Engineer: The target is Photosystem II extrinsic protein V from Cyanophyceae: LTEELRTFPINAQGDTAVLSLKEIKKGQQVFNAACAQCHALGVTRTNPDVNLSPEALALATPPRDNIAALVDYIKNPTTYDGFVEISELHPSLKSSDIFPKMRNISEDDLYNVAGYILLQPKVRGEQWG

The starting minibinder is: SEIEELETEIKQAEEIIKNLERQLEYREEAPDDGDNRELILAIKYQIINHQLTKLILEVELEEEEEAQQ

The two are predicted to dock like this:
């Protein structure tokens, strides 16, 4: 689990950051608490046509294959084509009344879970997604 | 020592993974129904959780060994 494996795109401009082991541990905890019920192994149990593989994230509109884009999605979830906001159907910071697991998720938690999502295909390959 | 503690935690993660792998083999041989599919998914995810924990501990062990040189 090298620094290279823990290096991720933070935006669409090609900037990168390295997440620490502590940030990866925290991202795992957040994912397990808030995401894994539907996204264990990077699948989407409620919609198997869309998953958390690098290919699926890259083909989303907007692309969701960087940390900032994943953080934005969790704040403002949309359909895969980007046209419709779906906070009533998908957990988000603004729908925590429906999805109480989201109530105490901080900005650092979002950063860490985004890193965890991007890490998984790098260490798991096709077992993720 | 911290090295011995990290080595113990790695061994514990390995034993947990081994036990989960045996449970997975049992479930994959069982009849294929919706409940069994959900159990298989949960076990597979538990395995990857512990595998990531082990990878982190291995880096922490390497860092501790270098610090004690």
């Amino acid at each position: 689990l090298t620094e290279e494996l823990r290096t991720f795109p933070i935006n669409a401009q090609g900037d990168t950051a390295v997440l620490s082991l502590k940030e990866i541990k925290k991202g795992q905890q957040v994912f397990n608490a808030a995401c894994a019920q539907c996204h264990a192994l990077g699948v989407t149990r409620t919609n198997p046509d869309v998953n958390l593989s690098p290919e699926a994230l890259a083909l989303a509109t907007p692309p969701r294959d960087n940390i900032a884009a994943l953080v934005d999605y969790i704040k403002n979830p949309t359909t895969y084509d980007g046209f419709v906001e779906i906070s009533e159907l998908h957990p988000s910071l603004k729908s925590s009344d429906i999805f109480p697991k989201m109530r105490n998720i901080s900005e650092d938690d979002l950063y860490n879970v985004a890193g965890y999502i991007l890490l998984q295909p790098k260490v798991r390959g096709e077992q993720w997604g | 020592s911290e090295i011995e503690e990290l080595e113990t935690e790695i061994k514990q993660a390995e034993e947990i993974i081994k036990n989960l792998e045996r449970q997975l083999e049992y479930r994959e041989e069982a009849p294929d129904d919706g409940d069994n599919r959900e159990l298989i998914l949960a076990i597979k995810y538990q395995i990857i959780n512990h595998q990531l924990t082990k990878l982190i501990l291995e880096v922490e062990l390497e860092e501790e060994e270098e610090a004690q040189q």

Analyst: All structures and effects on binding here are computed, not measured.

Engineer: What would you anticipate from Y45L with I48V in the binder?

Analyst: A large decline in predicted binding. Binder Tyr45 hydrogen-bonds to target Asn32 and Tyr116, while Ile48 rests against target Leu41, Arg124 and Trp128. The edited binder cannot be placed reliably, perhaps because the smaller side chains leave that surface underfilled.

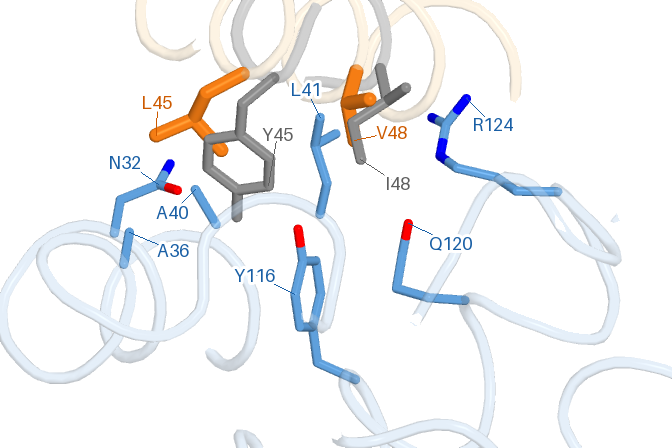
Y45L and I48V, old side chains gray and new orange, with target residues including Asn32, Leu41 and Arg124 in blue. Throughout, dashed lines are the polar contacts of just the one model drawn; the discussion ignores those that don't recur across predictions.

Engineer: Summarise the consequence of I48E with L52M.

Analyst: Reduced binding is predicted. Glu48 adds a salt bridge to target Arg124, but Met52 loses leucine's contacts with target Ile24 and Tyr116, and binder Tyr45 packs less extensively. Those losses may outweigh the charge pair.

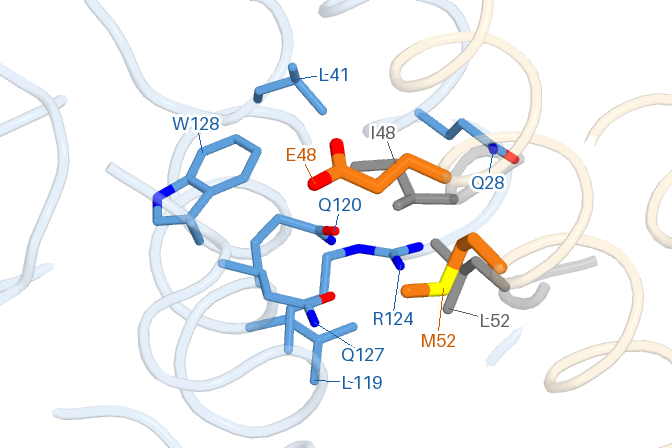
L52M and I48E near target Gln28, Leu119 and Arg124.

Engineer: Do L52F and L55E bring stronger binding than the incumbent's?

Analyst: No, modelled binding weakens. Phe52 touches more of the target and Glu55 pairs with target Arg124, yet binder Leu41 loses target Arg45, and binder Ile48 loses target Trp128. Local gains may come at the expense of fit along the helix.

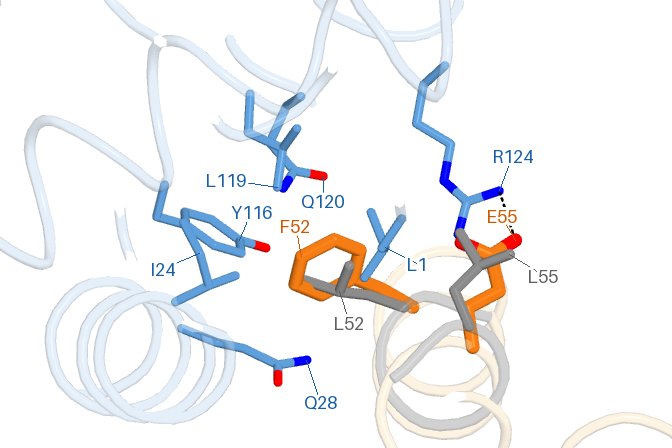
L52F and L55E near target Leu1, Tyr116 and Arg124.

Engineer: Rate L52I with I56E: helps, hurts or neutral?

Analyst: Hurts badly in the prediction, leaving no dependable pose. Binder Leu52 and Ile56 cover a largely nonpolar patch including target Leu21, Ile24 and Leu119, which plausibly resists the combination of altered branching and a carboxylate.

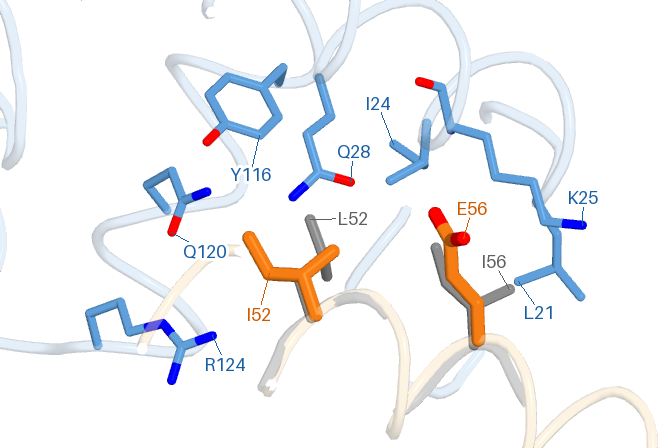
L52I and I56E laid onto the earlier pose, near target Leu21, Ile24 and Lys25.

Engineer: Would L41F with I48Q count as affinity-maturing?

Analyst: Yes, predicted affinity rises, and this becomes the incumbent. Binder Phe41 keeps target Leu41 and Arg45 while extending to Ala40 and Val43 in the same loop. Gln48 gives up target Trp128 but hydrogen-bonds to the backbone of target Gln127. The broader ring, the amide or both could be responsible.

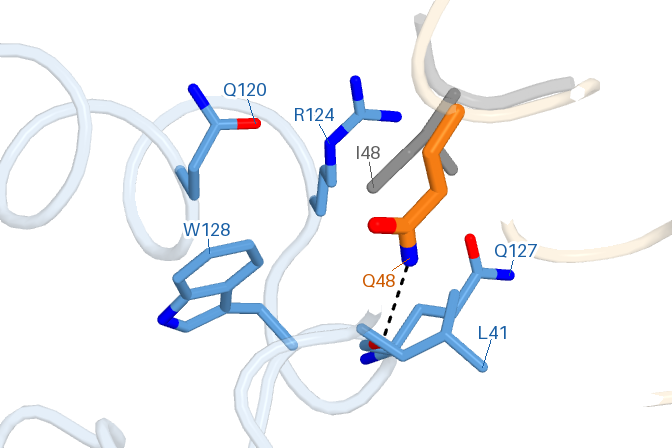
I48Q near target Arg124, Gln127 and Trp128.

Engineer: Might Y45F with T53D bind more poorly?

Analyst: No, it is expected to bind better, and both edits are kept. Phe45 loses the hydrogen bond to target Asn32 but stays against target Ala36 and Ala40, suitable neighbours for a nonpolar ring. Asp53 takes over from binder Asn49 in bonding to target Gln28. Neither edit's contribution is isolated.

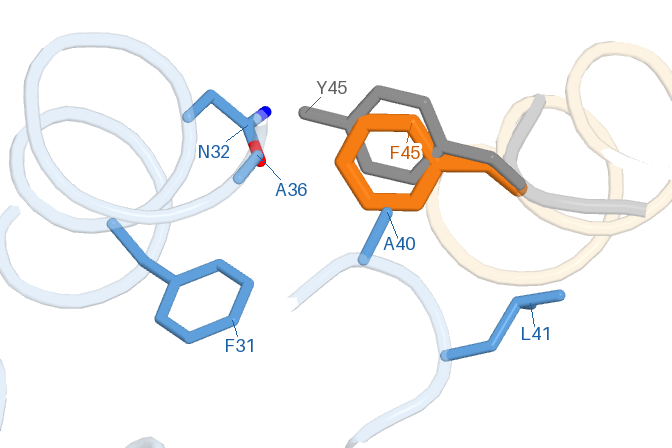
Y45F near target Asn32, Ala36 and Ala40.

Engineer: What would you expect from K18A with Q51E?

Analyst: Essentially no predicted change, so the incumbent stays. Binder position 18, on the first helix, has no lasting target contact. Glu51 turns a hydrogen bond with target Arg124 into a salt bridge, without evident benefit.

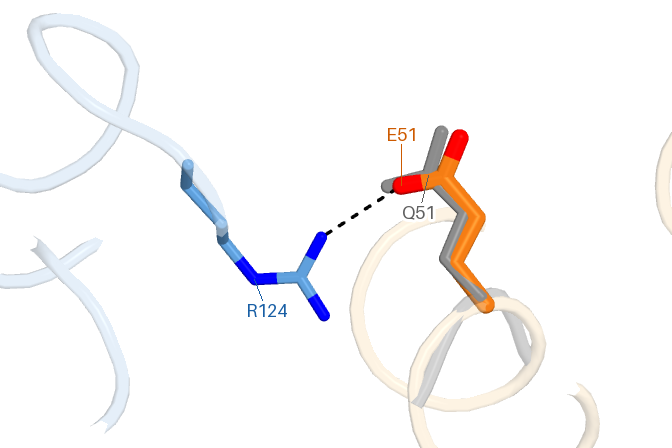
Q51E beside target Arg124.

Engineer: Sum up L6Y with E60L.

Analyst: Computed binding is about the same, and neither is kept. Binder position 6 is off the interface. Leu60 trades a salt bridge with target Lys25 for contact with target Leu21, while binder Asp53 picks up that lysine, possibly compensating.

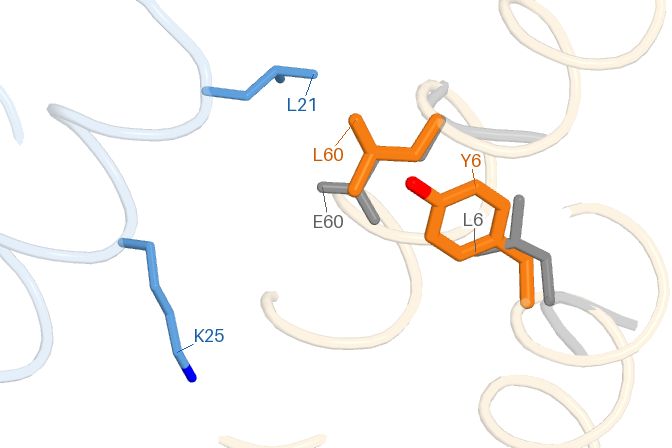
E60L and L6Y, with target Leu21 and Lys25.

Engineer: Do E29R and A42S strengthen binding?

Analyst: No, predicted binding roughly matches the incumbent, which stays. Neither position steadily engages the target before or after.

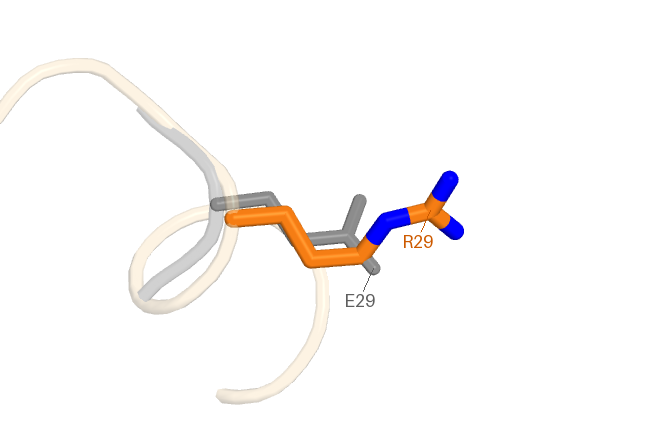
E29R, with no target residue close enough to draw.

Engineer: How do you rate I56Y with E60Q?

Analyst: It hurts predicted binding greatly. Tyr56 lies against target Leu21 instead of Lys25, and Gln60 loses the salt bridge to that lysine. Binder Leu52 also leaves target Ile24. Since losing the bridge is tolerated with Leu60, the bulky tyrosine is the likelier cause.

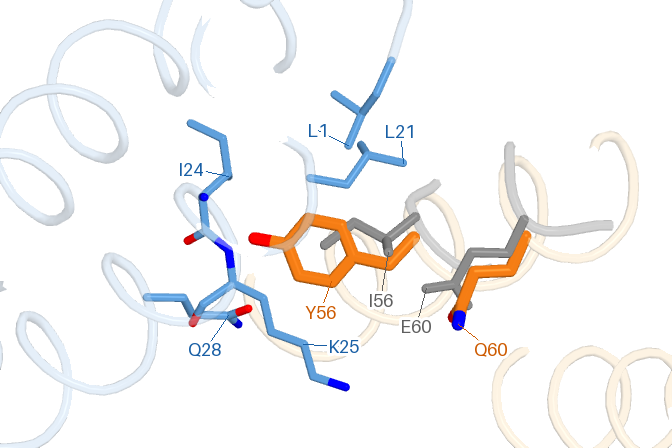
I56Y and E60Q near target Leu21, Ile24 and Lys25.

Engineer: Would A13N, A42S, V59G and E66A together mature affinity?

Analyst: Yes, modelled affinity improves, and all four carry forward. Only position 59 touches the target, and glycine gives up most of valine's packing against target Leu1 and Leu21. Binder Asn49 regains target Gln28 from Asp53, and binder Ile56 replaces Leu52 against target Ile24. The helix may settle differently, but these exchanges don't clearly explain the gain.

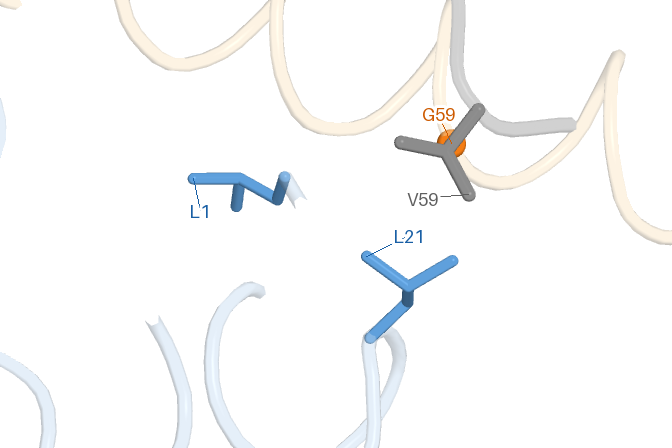
V59G near target Leu1 and Leu21.

Engineer: Might a design with F41E, D53Q, L55V and E63Y bind more poorly?

Analyst: Yes, far poorer binding is expected, with no trustworthy placement. Replacing binder Phe41 with a charge beside target Ala40, Leu41 and Val43 is plausibly costly, although the other edits also alter residues touching the target.

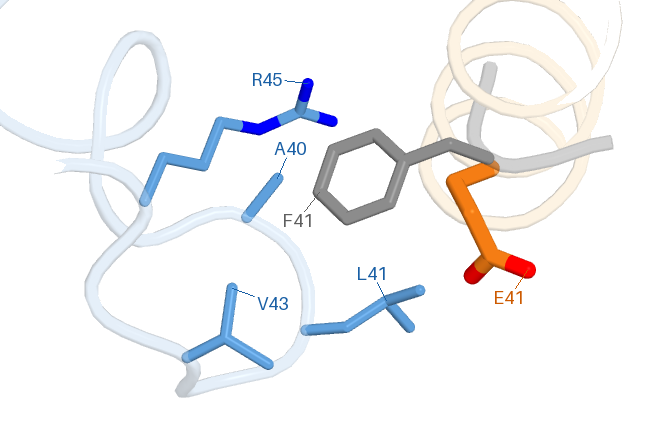
F41E near target Ala40, Leu41, Val43 and Arg45.

Engineer: What do you anticipate from Q51E with E60L?

Analyst: Essentially no change in computed binding, so neither is adopted. Glu51 pairs with target Arg124, Leu60 keeps glutamate's contact with target Leu21, and binder Asp53 pairs with target Lys25. Such salt bridges may barely repay the cost of shedding water.

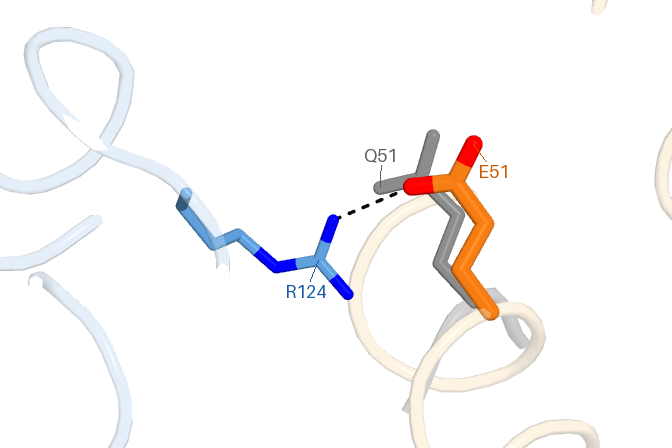
Q51E with target Arg124.

Engineer: Summarise the effect of E38G, D53G, I56T and E63M.

Analyst: Greatly reduced binding is predicted. Gly38 loses the salt bridge to target Arg45, Thr56 loses target Ile24, and Met63 only grazes target Leu21. The added glycines could also loosen the helix, so no single edit takes the blame.

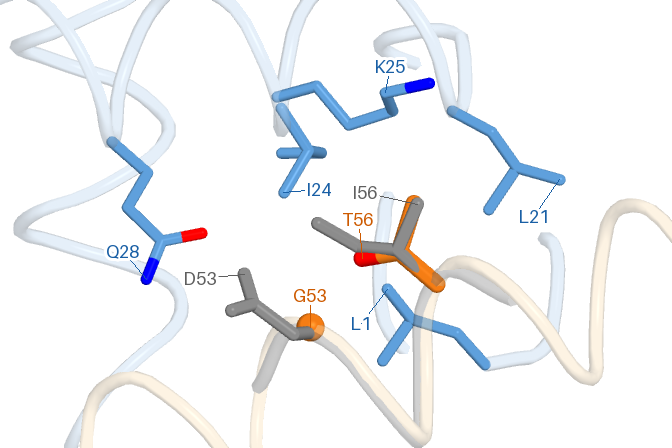
I56T and D53G near target Ile24, Lys25 and Gln28.

Engineer: Do N49Y and G59F give stronger binding than the incumbent's?

Analyst: No, modelled binding weakens sharply. Tyr49 still touches target Gln28 and Asn32 but lacks asparagine's hydrogen bonds to them. Phe59 reaches target Leu1, Thr2 and Leu21, while binder Ile56 loses target Ile24. The large rings may prevent a close fit.

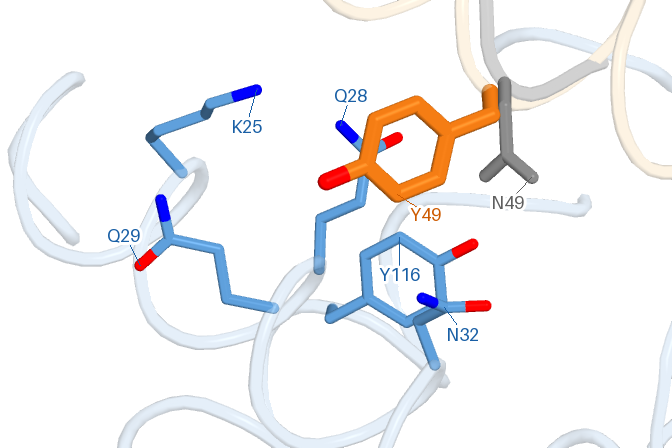
N49Y near target Gln28 and Asn32.

Engineer: Rate F41S, F45E, L52I and L55Y together.

Analyst: They hurt severely in the prediction. Binder Ser41 only brushes target Leu41, Glu45 loses target Ala36, and Ile52 shifts from target Gln28 and Tyr116 to Gln120 and Arg124. Tyr55 adds target Leu1, probably too little to replace the lost aromatic packing.

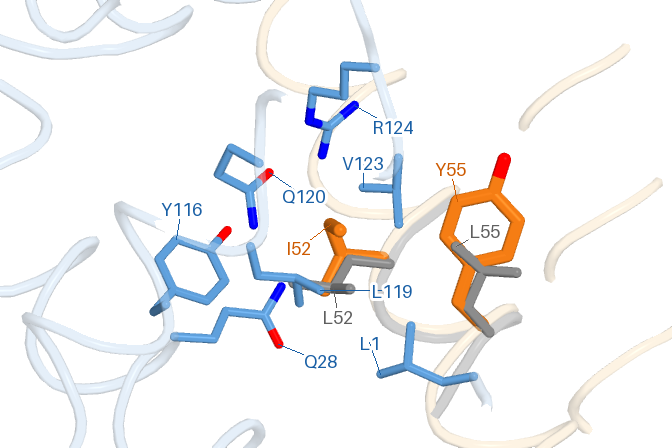
L52I and L55Y near target Leu1, Tyr116, Gln120 and Val123.

Engineer: Would Q48N, Q51E, I56E and G59L be affinity-maturing?

Analyst: No, predicted affinity erodes steeply, and no reliable pose emerges. Asn48 may be too short to reach the backbone of target Gln127, and Glu56 would bring charge beside target Ile24. Q51E, tolerated earlier, is less suspect.

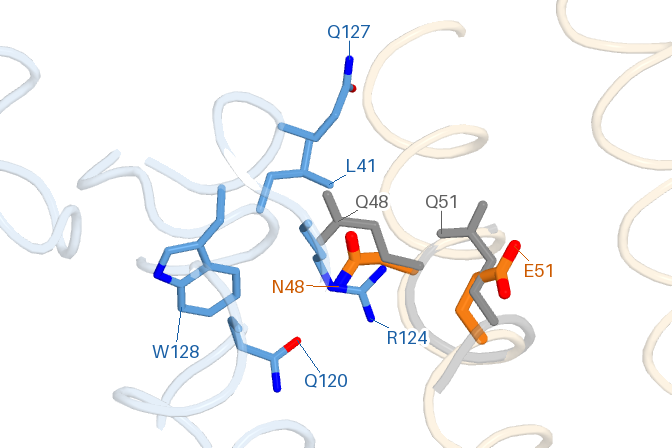
Q48N and Q51E laid onto the earlier pose, near target Arg124 and Gln127.

Engineer: Which design is best overall?

Analyst: The one carrying A13N, L41F, A42S, Y45F, I48Q, T53D, V59G and E66A. It has a confidently modelled interface and is predicted to bind far better than the start: SEIEELETEIKQNEEIIKNLERQLEYREEAPDDGDNRELIFSIKFQIQNHQLDKLILEGELEEEEAAQQ

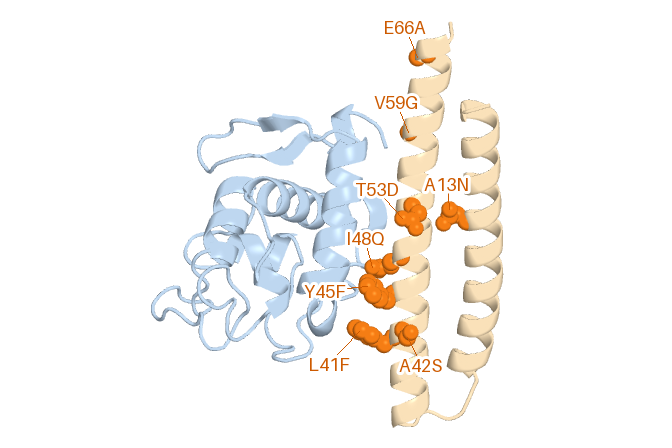
The final complex, target pale blue and binder pale orange, with side chains that differ from the start as orange spheres.

Engineer: What does this target want from a binder?

Analyst: The predictions favor an interface carried by the binder's second helix. Aromatic Phe41 and Phe45 cover the nonpolar surface around target Ala36, Ala40, Leu41 and Val43, with acidic Glu38 beside target Arg45. In the middle they favor amides: Gln48 for the backbone of target Gln127, and Asn49 for target Gln28 and Asn32. Aliphatic side chains follow, with Leu52 against target Tyr116, Leu55 against target Val123 and Ile56 against target Ile24. Binder position 59 fares best in a design with glycine, while 51 accepts glutamine or glutamate, and 60 glutamate or leucine.

The predictions disfavor designs with small polar or acidic residues at binder positions 41 and 45, large side chains at 49 and 59, or the replacements tried for Leu52, Leu55 and Ile56. Extra salt bridges to target Arg124 bring no evident gain. Because the edits come in groups, each positional preference remains an inference.